# Shaping a nanobody against a plasmid killer protein

The target is a plasmid maintenance system killer family protein from Enterobacteriaceae. The binding site spans its C-terminal strand and neighboring strands, a patch near its N-terminus, and a histidine-bearing loop with the helix that follows.

Target sequence: MIHSFEEKNLEQLFTSGKSQSGLPTDITNSLKRALNELHAAGSEADLIRLKSRNYEKIHHTRLRERERAGDMSSIRVSSKYRLLFTWANGGANRVKLTAHAHA

Starting nanobody: EVQLQASGGGLVQAGGSLRLSCAASGSNFYIVLMAWYRQSPGKERELVAKSFLFSTEYADSVKGRFTISNDAAKNTVDLQMNSLKPEDTAVYYCNAEVIVYRGGRYVYDDVWGQGTQVTVSS

Modelled complex:
Amino acid sequence: MIHSFEEKNLEQLFTSGKSQSGLPTDITNSLKRALNELHAAGSEADLIRLKSRNYEKIHHTRLRERERAGDMSSIRVSSKYRLLFTWANGGANRVKLTAHAHA
Amino acid sequence: EVQLQASGGGLVQAGGSLRLSCAASGSNFYIVLMAWYRQSPGKERELVAKSFLFSTEYADSVKGRFTISNDAAKNTVDLQMNSLKPEDTAVYYCNAEVIVYRGGRYVYDDVWGQGTQVTVSS
């Protein structure tokens, strides 16, 4: 279950189902499906079973950041984009979109 | 591994404008956010502006005058500073929070650029 978003455009896409200015238009359908799957998940085990989403734990280099942020996780939206979130209290918190940096 | 290169500082008269730029470089990383901080003598470093991929946050003292923007194709973040005031005088630092592949796993890391001086004369 999604508890909160870091980015307002993602929240508006999720709640309205309508394309949002500022979001990549070429991934809108995949992004909506990924958000719906994230919302339907009752545990991180449900996300791990979605093999196409390539669930990954994100490790921290510093203890303070780990304590502040909690355990972070990501799921794949496309070859370039991932959803990043903190799993706590039975849901995904501060959901945001990240992009692979071009080499 | 991930490095930040900042540019664009200098001296300007009050009411003037400057544009800061910061470029991230490295191999196989994701950018979560990029930000500008500043530090005046005798004060703590403070957030000026923060840019996630599609959202932004500003310190109250710069709202309406500064604009942060990112270019994901170039791995850059810019800070357009308009209507500059003497109190904007500070060393400005670029910051990025990244996910990097290291040692067989993804690691969240916090990276800082070298400071660039901005001086606003009255």
């Amino acid at each position: 279950m999604i508890h909160s978003f870091e980015e307002k455009n993602l929240e508006q896409l999720f709640t309205s189902g309508k394309s949002q200015s500022g979001l990549p238009t070429d991934i809108t359908n995949s992004l909506k499906r990924a958000l719906n799957e994230l919302h339907a998940a009752g545990s991180e085990a449900d996300l791990i079973r979605l093999k196409s989403r390539n669930y990954e734990k994100i490790h921290h280099t510093r203890l303070r950041e780990r304590e502040r942020a909690g355990d972070m996780s990501s799921i794949r939206v496309s070859s370039k984009y991932r959803l990043l979130f903190t799993w706590a209290n039975g849901g995904a918190n501060r959901v945001k979109l990240t992009a692979h940096a071009h080499a | 591994e991930v490095q930040l290169q900042a540019s664009g500082g200098g001296l300007v008269q009050a009411g003037g404008s400057l544009r800061l730029s910061c470029a991230a470089s490295g191999s196989n990383f994701y950018i979560v956010l990029m930000a500008w901080y500043r530090q005046s003598p005798g004060k703590e470093r403070e957030l000026v502006a923060k840019s996630f991929l599609f959202s932004t946050e500003y310190a109250d003292s710069v709202k309406g005058r500064f604009t942060i923007s990112n270019d994901a194709a170039k791995n850059t973040v810019d800070l357009q500073m308009n209507s500059l005031k003497p109190e904007d005088t500070a060393v400005y630092y670029c910051n990025a929070e990244v996910i990097v592949y290291r040692g067989g796993r993804y690691v969240y890391d916090d990276v800082w650029g070298q400071g660039t001086q901005v001086t606003v004369s009255s």

At the start, the nanobody's CDR1 loop pairs backbones with target A99 and A101, CDR2 sits around target E7 and L97, and CDR3 runs along target I58 and H59. Numbering is sequential along each chain, with no antibody scheme. All structures and binding outcomes here are computational estimates, not measurements. Each round modifies the baseline, the best design so far.

## CDR2 and the tip of CDR3

Q: What do S55T in CDR2 and Y106F in CDR3 do together?

A: S55T/Y106F is predicted to boost binding and becomes the baseline. S55 merely rests against target E7, whereas T55 hydrogen-bonds to it. F106 sheds a hydroxyl and adds target R82 to its packing on target E56 and I58, keeping the backbone bond to target H59. Either substitution could be responsible.

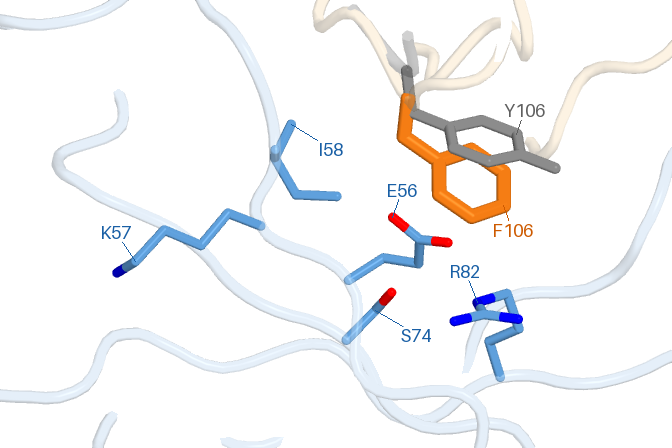
Y106F beside target E56, I58 and R82, with the old side chain gray, the new one orange and target residues blue. Dashes in these pictures mark polar contacts in a single prediction; only those that persist from model to model count as bonds in the text.

Q: How does L53V in CDR2 fare?

A: Predicted binding is stronger, and the substitution is kept. Valine gives up leucine's contact with target A99 but stays against target Y81, L97 and T98. Backbone hydrogen bonds appear from binder I31 to target T98 and from binder F54 to target N9, so the shorter side chain may let both loops settle closer.

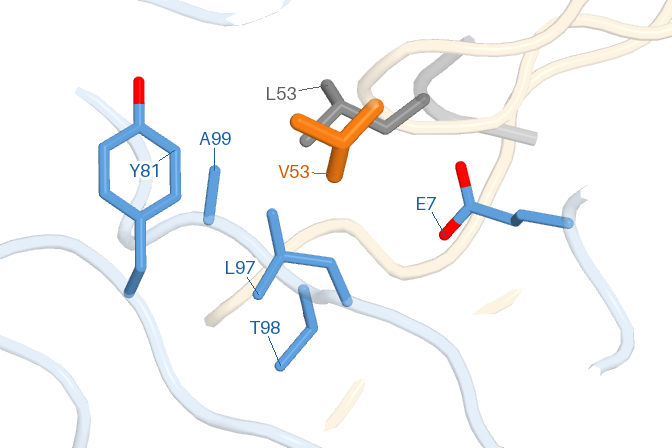
L53V with target Y81, L97, T98 and A99.

Q: What about R102L in CDR3?

A: Predicted binding is essentially unchanged, and the baseline stays. Arginine only grazes target T61 and leucine finds no lasting partner, suggesting that this position contributes little.

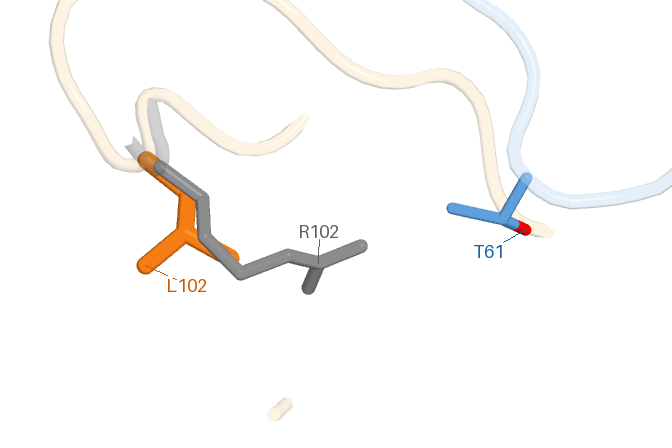
R102L with target T61.

## CDR1 and the neighboring loops

Q: What happens with N28E/F29S/F54R/R102S, spread over all three CDRs?

A: Predicted binding is much weaker, so the set is dropped. The nanobody docks differently: positions 28 and 29 leave target H100 and A101 for the target's H60–R62 stretch. F54 lies on a largely nonpolar patch including target L23 and L97, whereas R54 forms a salt bridge with target E56. A charge probably suits that patch poorly, though this round cannot isolate its effect.

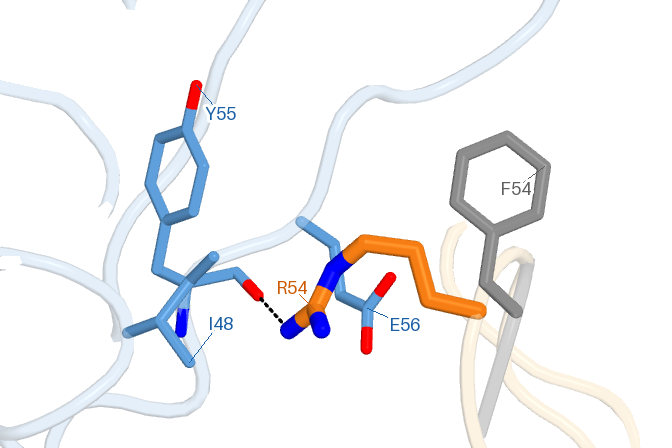
F54R with target I48, Y55 and E56, the old binder laid onto the new pose.

Q: Does N28L/R105Q, in CDR1 and CDR3, make a difference?

A: It is predicted to diminish binding and is set aside. Leucine touches target A101 but cannot make asparagine's hydrogen bond to target H100, and binder F29 loses its packing on target A101. Q105 rests on target H59 as arginine does, making position 28 the likelier cause.

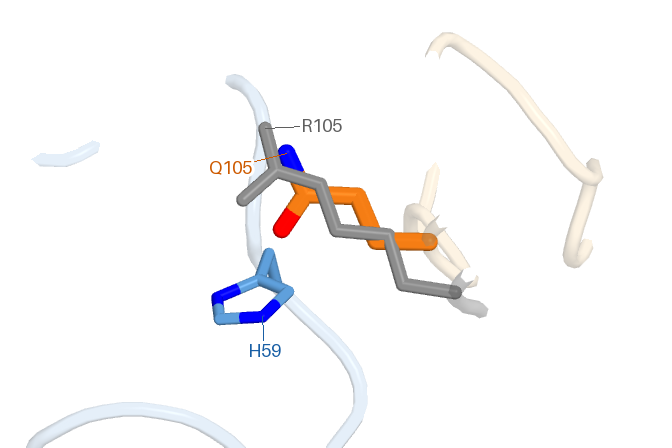
R105Q beside target H59.

## Around target E7, I58 and the C-terminal strand

Q: Where does F52L/T55N in CDR2 lead?

A: To weaker predicted binding, so the baseline holds. The F52 ring covers target E6 and E7, while leucine reaches only the latter. N55 touches target E7 without threonine's hydrogen bond. Both losses plausibly loosen this edge of the interface.

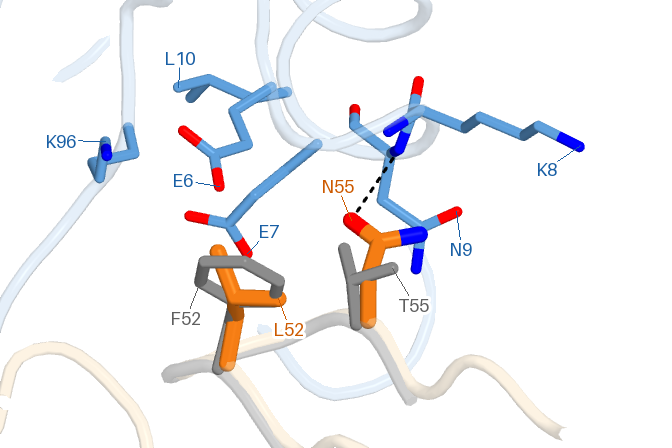
F52L/T55N with target E6, E7, K8 and N9.

Q: How does F52N/F106V, in CDR2 and CDR3, compare?

A: The pair is predicted to diminish binding sharply and is discarded. N52 trades ring packing for a hydrogen bond to target E7, while binder T55 loses its own bond there. V106 keeps its backbone bond but no longer reaches target I58 or R82. The new polar contact apparently cannot make up for the lost aromatic surfaces.

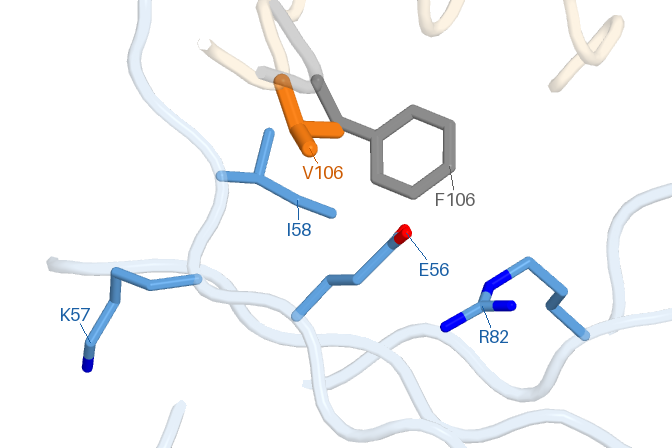
F106V with target E56, I58 and R82.

Q: What comes of I31H/V53R/F106S/V107H, across the three loops?

A: Predicted binding is far weaker, and none of it is kept. No reliable bound arrangement emerges, so the new contacts are unknown. In the baseline, these nonpolar side chains lie against target A101, Y81, I58 and H59, respectively. Making them all polar or charged probably sacrifices much of that packing.

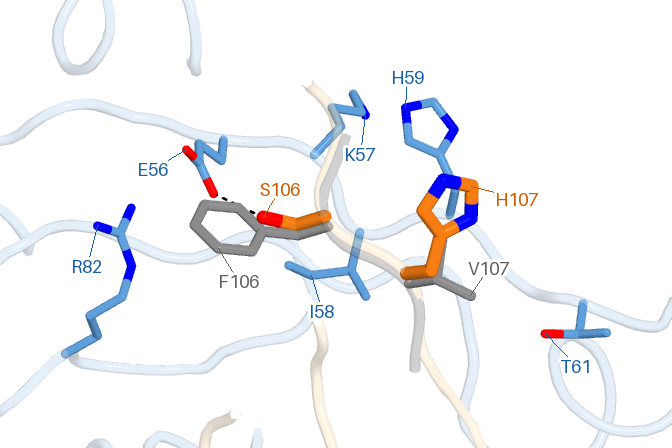
F106S/V107H with target I58, H59, T61 and R82.

Q: And F54L/T55S/R102Y/V107I, in CDR2 and CDR3?

A: This set is predicted to boost binding and becomes the baseline. L54 keeps target L23 and L97 while exchanging target G22 and P24 for L10, nestling among leucines. S55 retains the hydrogen bond to target E7 and adds bonds to the backbone of target K8 and N9.

Y102 has no steady partner, and I107 only brushes target H59, on which valine packs. The CDR2 pair therefore seems the likelier source of the gain, although a salt bridge also appears between binder E97 and target R68.

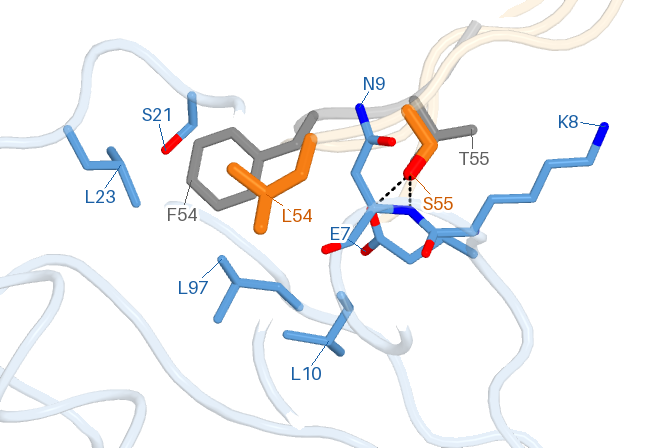
F54L/T55S with target E7, K8, N9, L10, L23 and L97.

Q: What is the effect of Y30D/V53F, in CDR1 and CDR2?

A: Predicted binding is much weaker, leaving the baseline in place. Y30 spreads across target R82, T98, A99 and H100, but aspartate touches only the last. F53 keeps target Y81 and exchanges target L97 and T98 for A99. The nanobody shifts, and binder N28 and F29 lose their hydrogen bonds. Lost ring packing at 30 and crowding at 53 could both contribute.

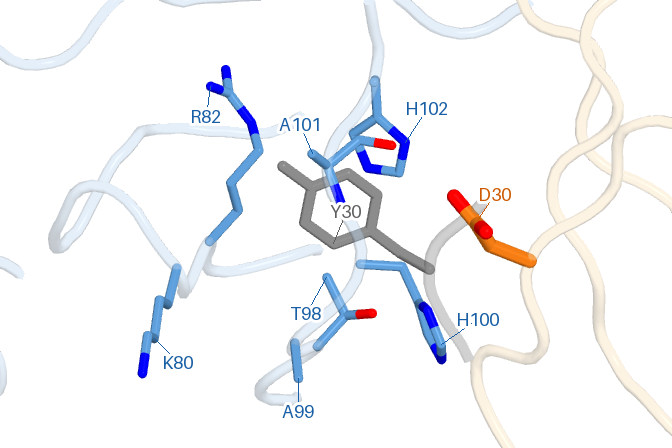
Y30D with target R82, T98, A99 and H100.

Q: Does F52Y in CDR2 change anything?

A: Predicted binding stays about level, so F52 remains. Tyrosine preserves the packing on target E6 and E7 and adds a hydrogen bond to the former, while binder E97 loses its salt bridge. The ring seems to matter more than the hydroxyl.

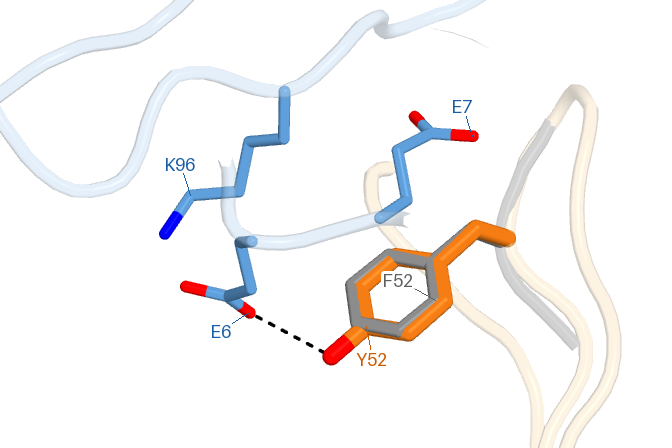
F52Y with target E6, E7 and K96.

## Along CDR3 and across to CDR1

Q: How does Y30I/L54H/E97D/R105G, involving every CDR, turn out?

A: It is predicted to diminish binding greatly and is rejected. The variant cannot be placed with confidence, so contacts cannot explain the result. Plausible costs are removing the Y30 ring from the target's C-terminal strand and putting a polar histidine among the target's leucines.

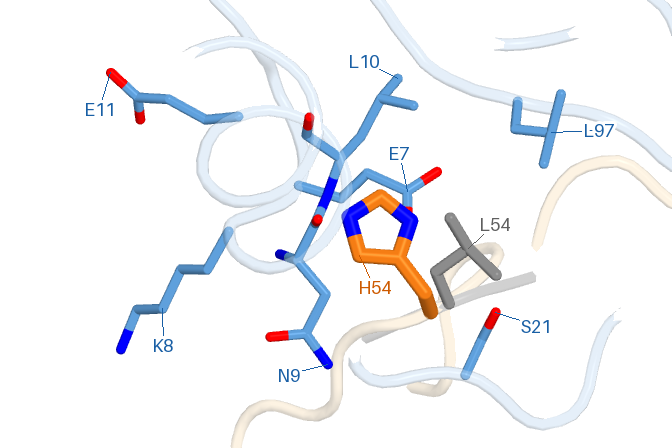
L54H with target E7, N9, L10 and L97, the variant laid onto the baseline pose.

Q: What does the overlapping set Y30R/L54G/R105G/Y108F do?

A: Predicted binding is again far weaker, with no dependable pose, and the baseline stands. R30 would bring a positive charge near target R82. The glycines remove side chains that meet the target's leucines and H59, and they add flexibility. Y108 packs against target H60, E65, A69 and M72, but the effect of losing its hydroxyl cannot be separated out.

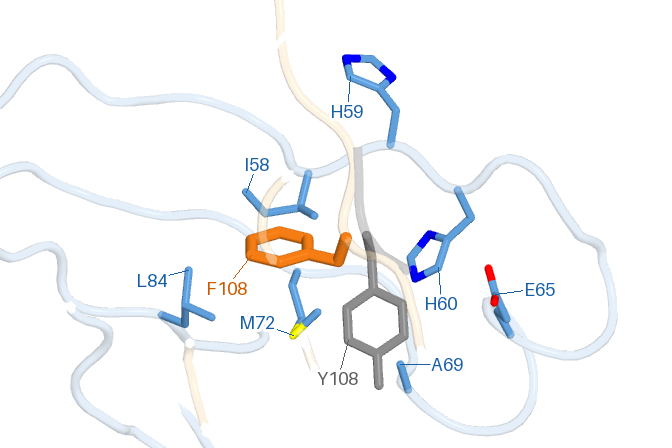
Y108F with target H60, E65, A69 and M72, the variant laid onto the baseline pose.

Q: What follows from V32F/S55N/I99P/F106V, also in all three loops?

A: Predicted binding falls steeply, and the set is not adopted. With the docking uncertain, any explanation is tentative. F32 may crowd valine's spot against target L84 and T98, and N55 may disrupt serine's hydrogen bonds. P99 and V106 could both erode packing on target I58, with proline also constraining the backbone.

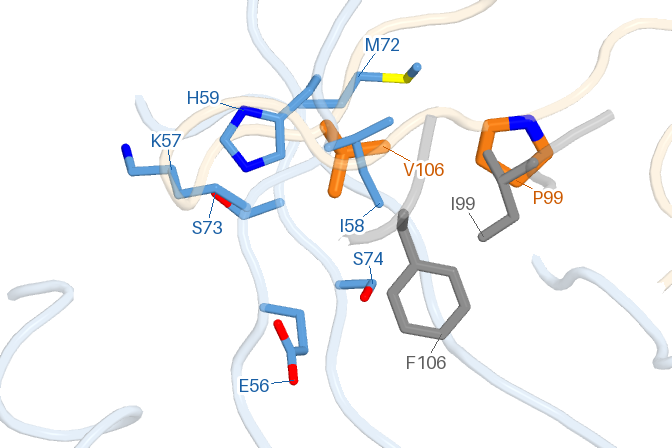
I99P/F106V with target E56, I58 and H59, the variant laid onto the baseline pose.

Q: What does the charge reversal E97K in CDR3 do?

A: Predicted binding hardly moves, and E97 stays. The salt bridge to target R68 disappears, and lysine finds no regular partner. That bridge is probably worth little, as is common for ion pairs exposed to water.

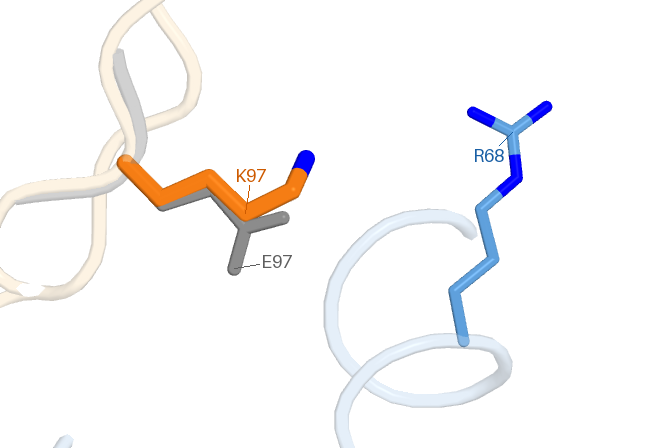
E97K with target R68.

Q: How about E97D/I99Y, both in CDR3?

A: Predicted binding is comparable, so the baseline is retained. D97 also loses the bridge to target R68. Y99 keeps isoleucine's contacts with target I58 and L84, reaches target R82 and hydrogen-bonds to target T98. Binder Y30 and Y108 give up some contacts, which may offset those gains.

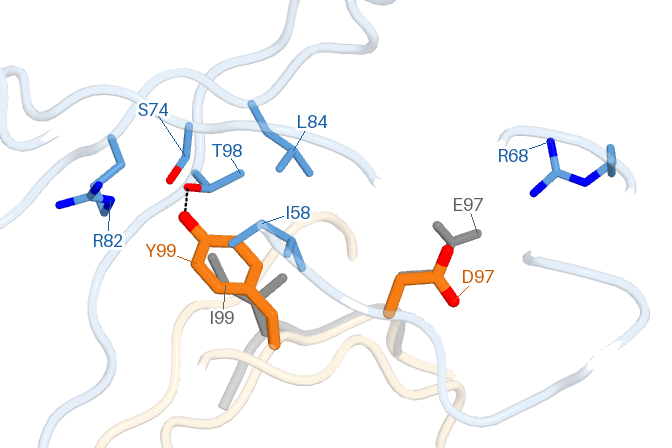
E97D/I99Y with target I58, R68, R82, L84 and T98.

Q: What is the result of I31V in CDR1?

A: Predicted binding is about the same, and I31 remains. Valine loses the packing on target A101 but keeps the backbone bond to target A99, which is likely the more important contact.

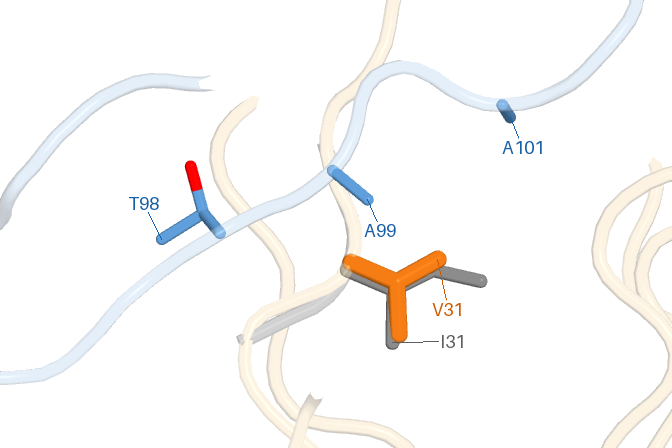
I31V with target T98, A99 and A101.

## The whole interface

The best design comes from round 9 and carries L53V/F54L/R102Y/Y106F/V107I, with position 55 back at serine. Its predicted binding is much stronger than the starting nanobody's, and its interface is modelled with confidence.

Final nanobody: EVQLQASGGGLVQAGGSLRLSCAASGSNFYIVLMAWYRQSPGKERELVAKSFVLSTEYADSVKGRFTISNDAAKNTVDLQMNSLKPEDTAVYYCNAEVIVYYGGRFIYDDVWGQGTQVTVSS

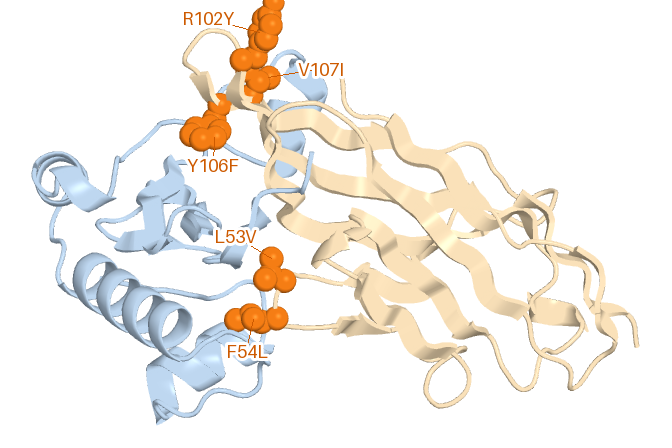
The final complex, with the target pale blue, the binder pale orange and side chains that differ from the start as orange spheres.

The predictions favor a binder that pairs backbones with target A99 and A101 through CDR1, and with target H59 through CDR3. In CDR2, they favor an aromatic ring at 52, a compact valine at 53, a hydrophobic residue such as leucine at 54, and a small hydroxyl side chain at 55. Elsewhere they support a hydrogen-bonding asparagine at 28 and rings at 30 and 106, with Y108 supplying further packing. Most of these preferences are inferred from combined substitutions.

Binder positions 97 and 102 look tolerant, and 31 accepts valine. The predictions argue against bulk at 53, charge or polarity at 54, and stripping the rings from 30, 52 or 106.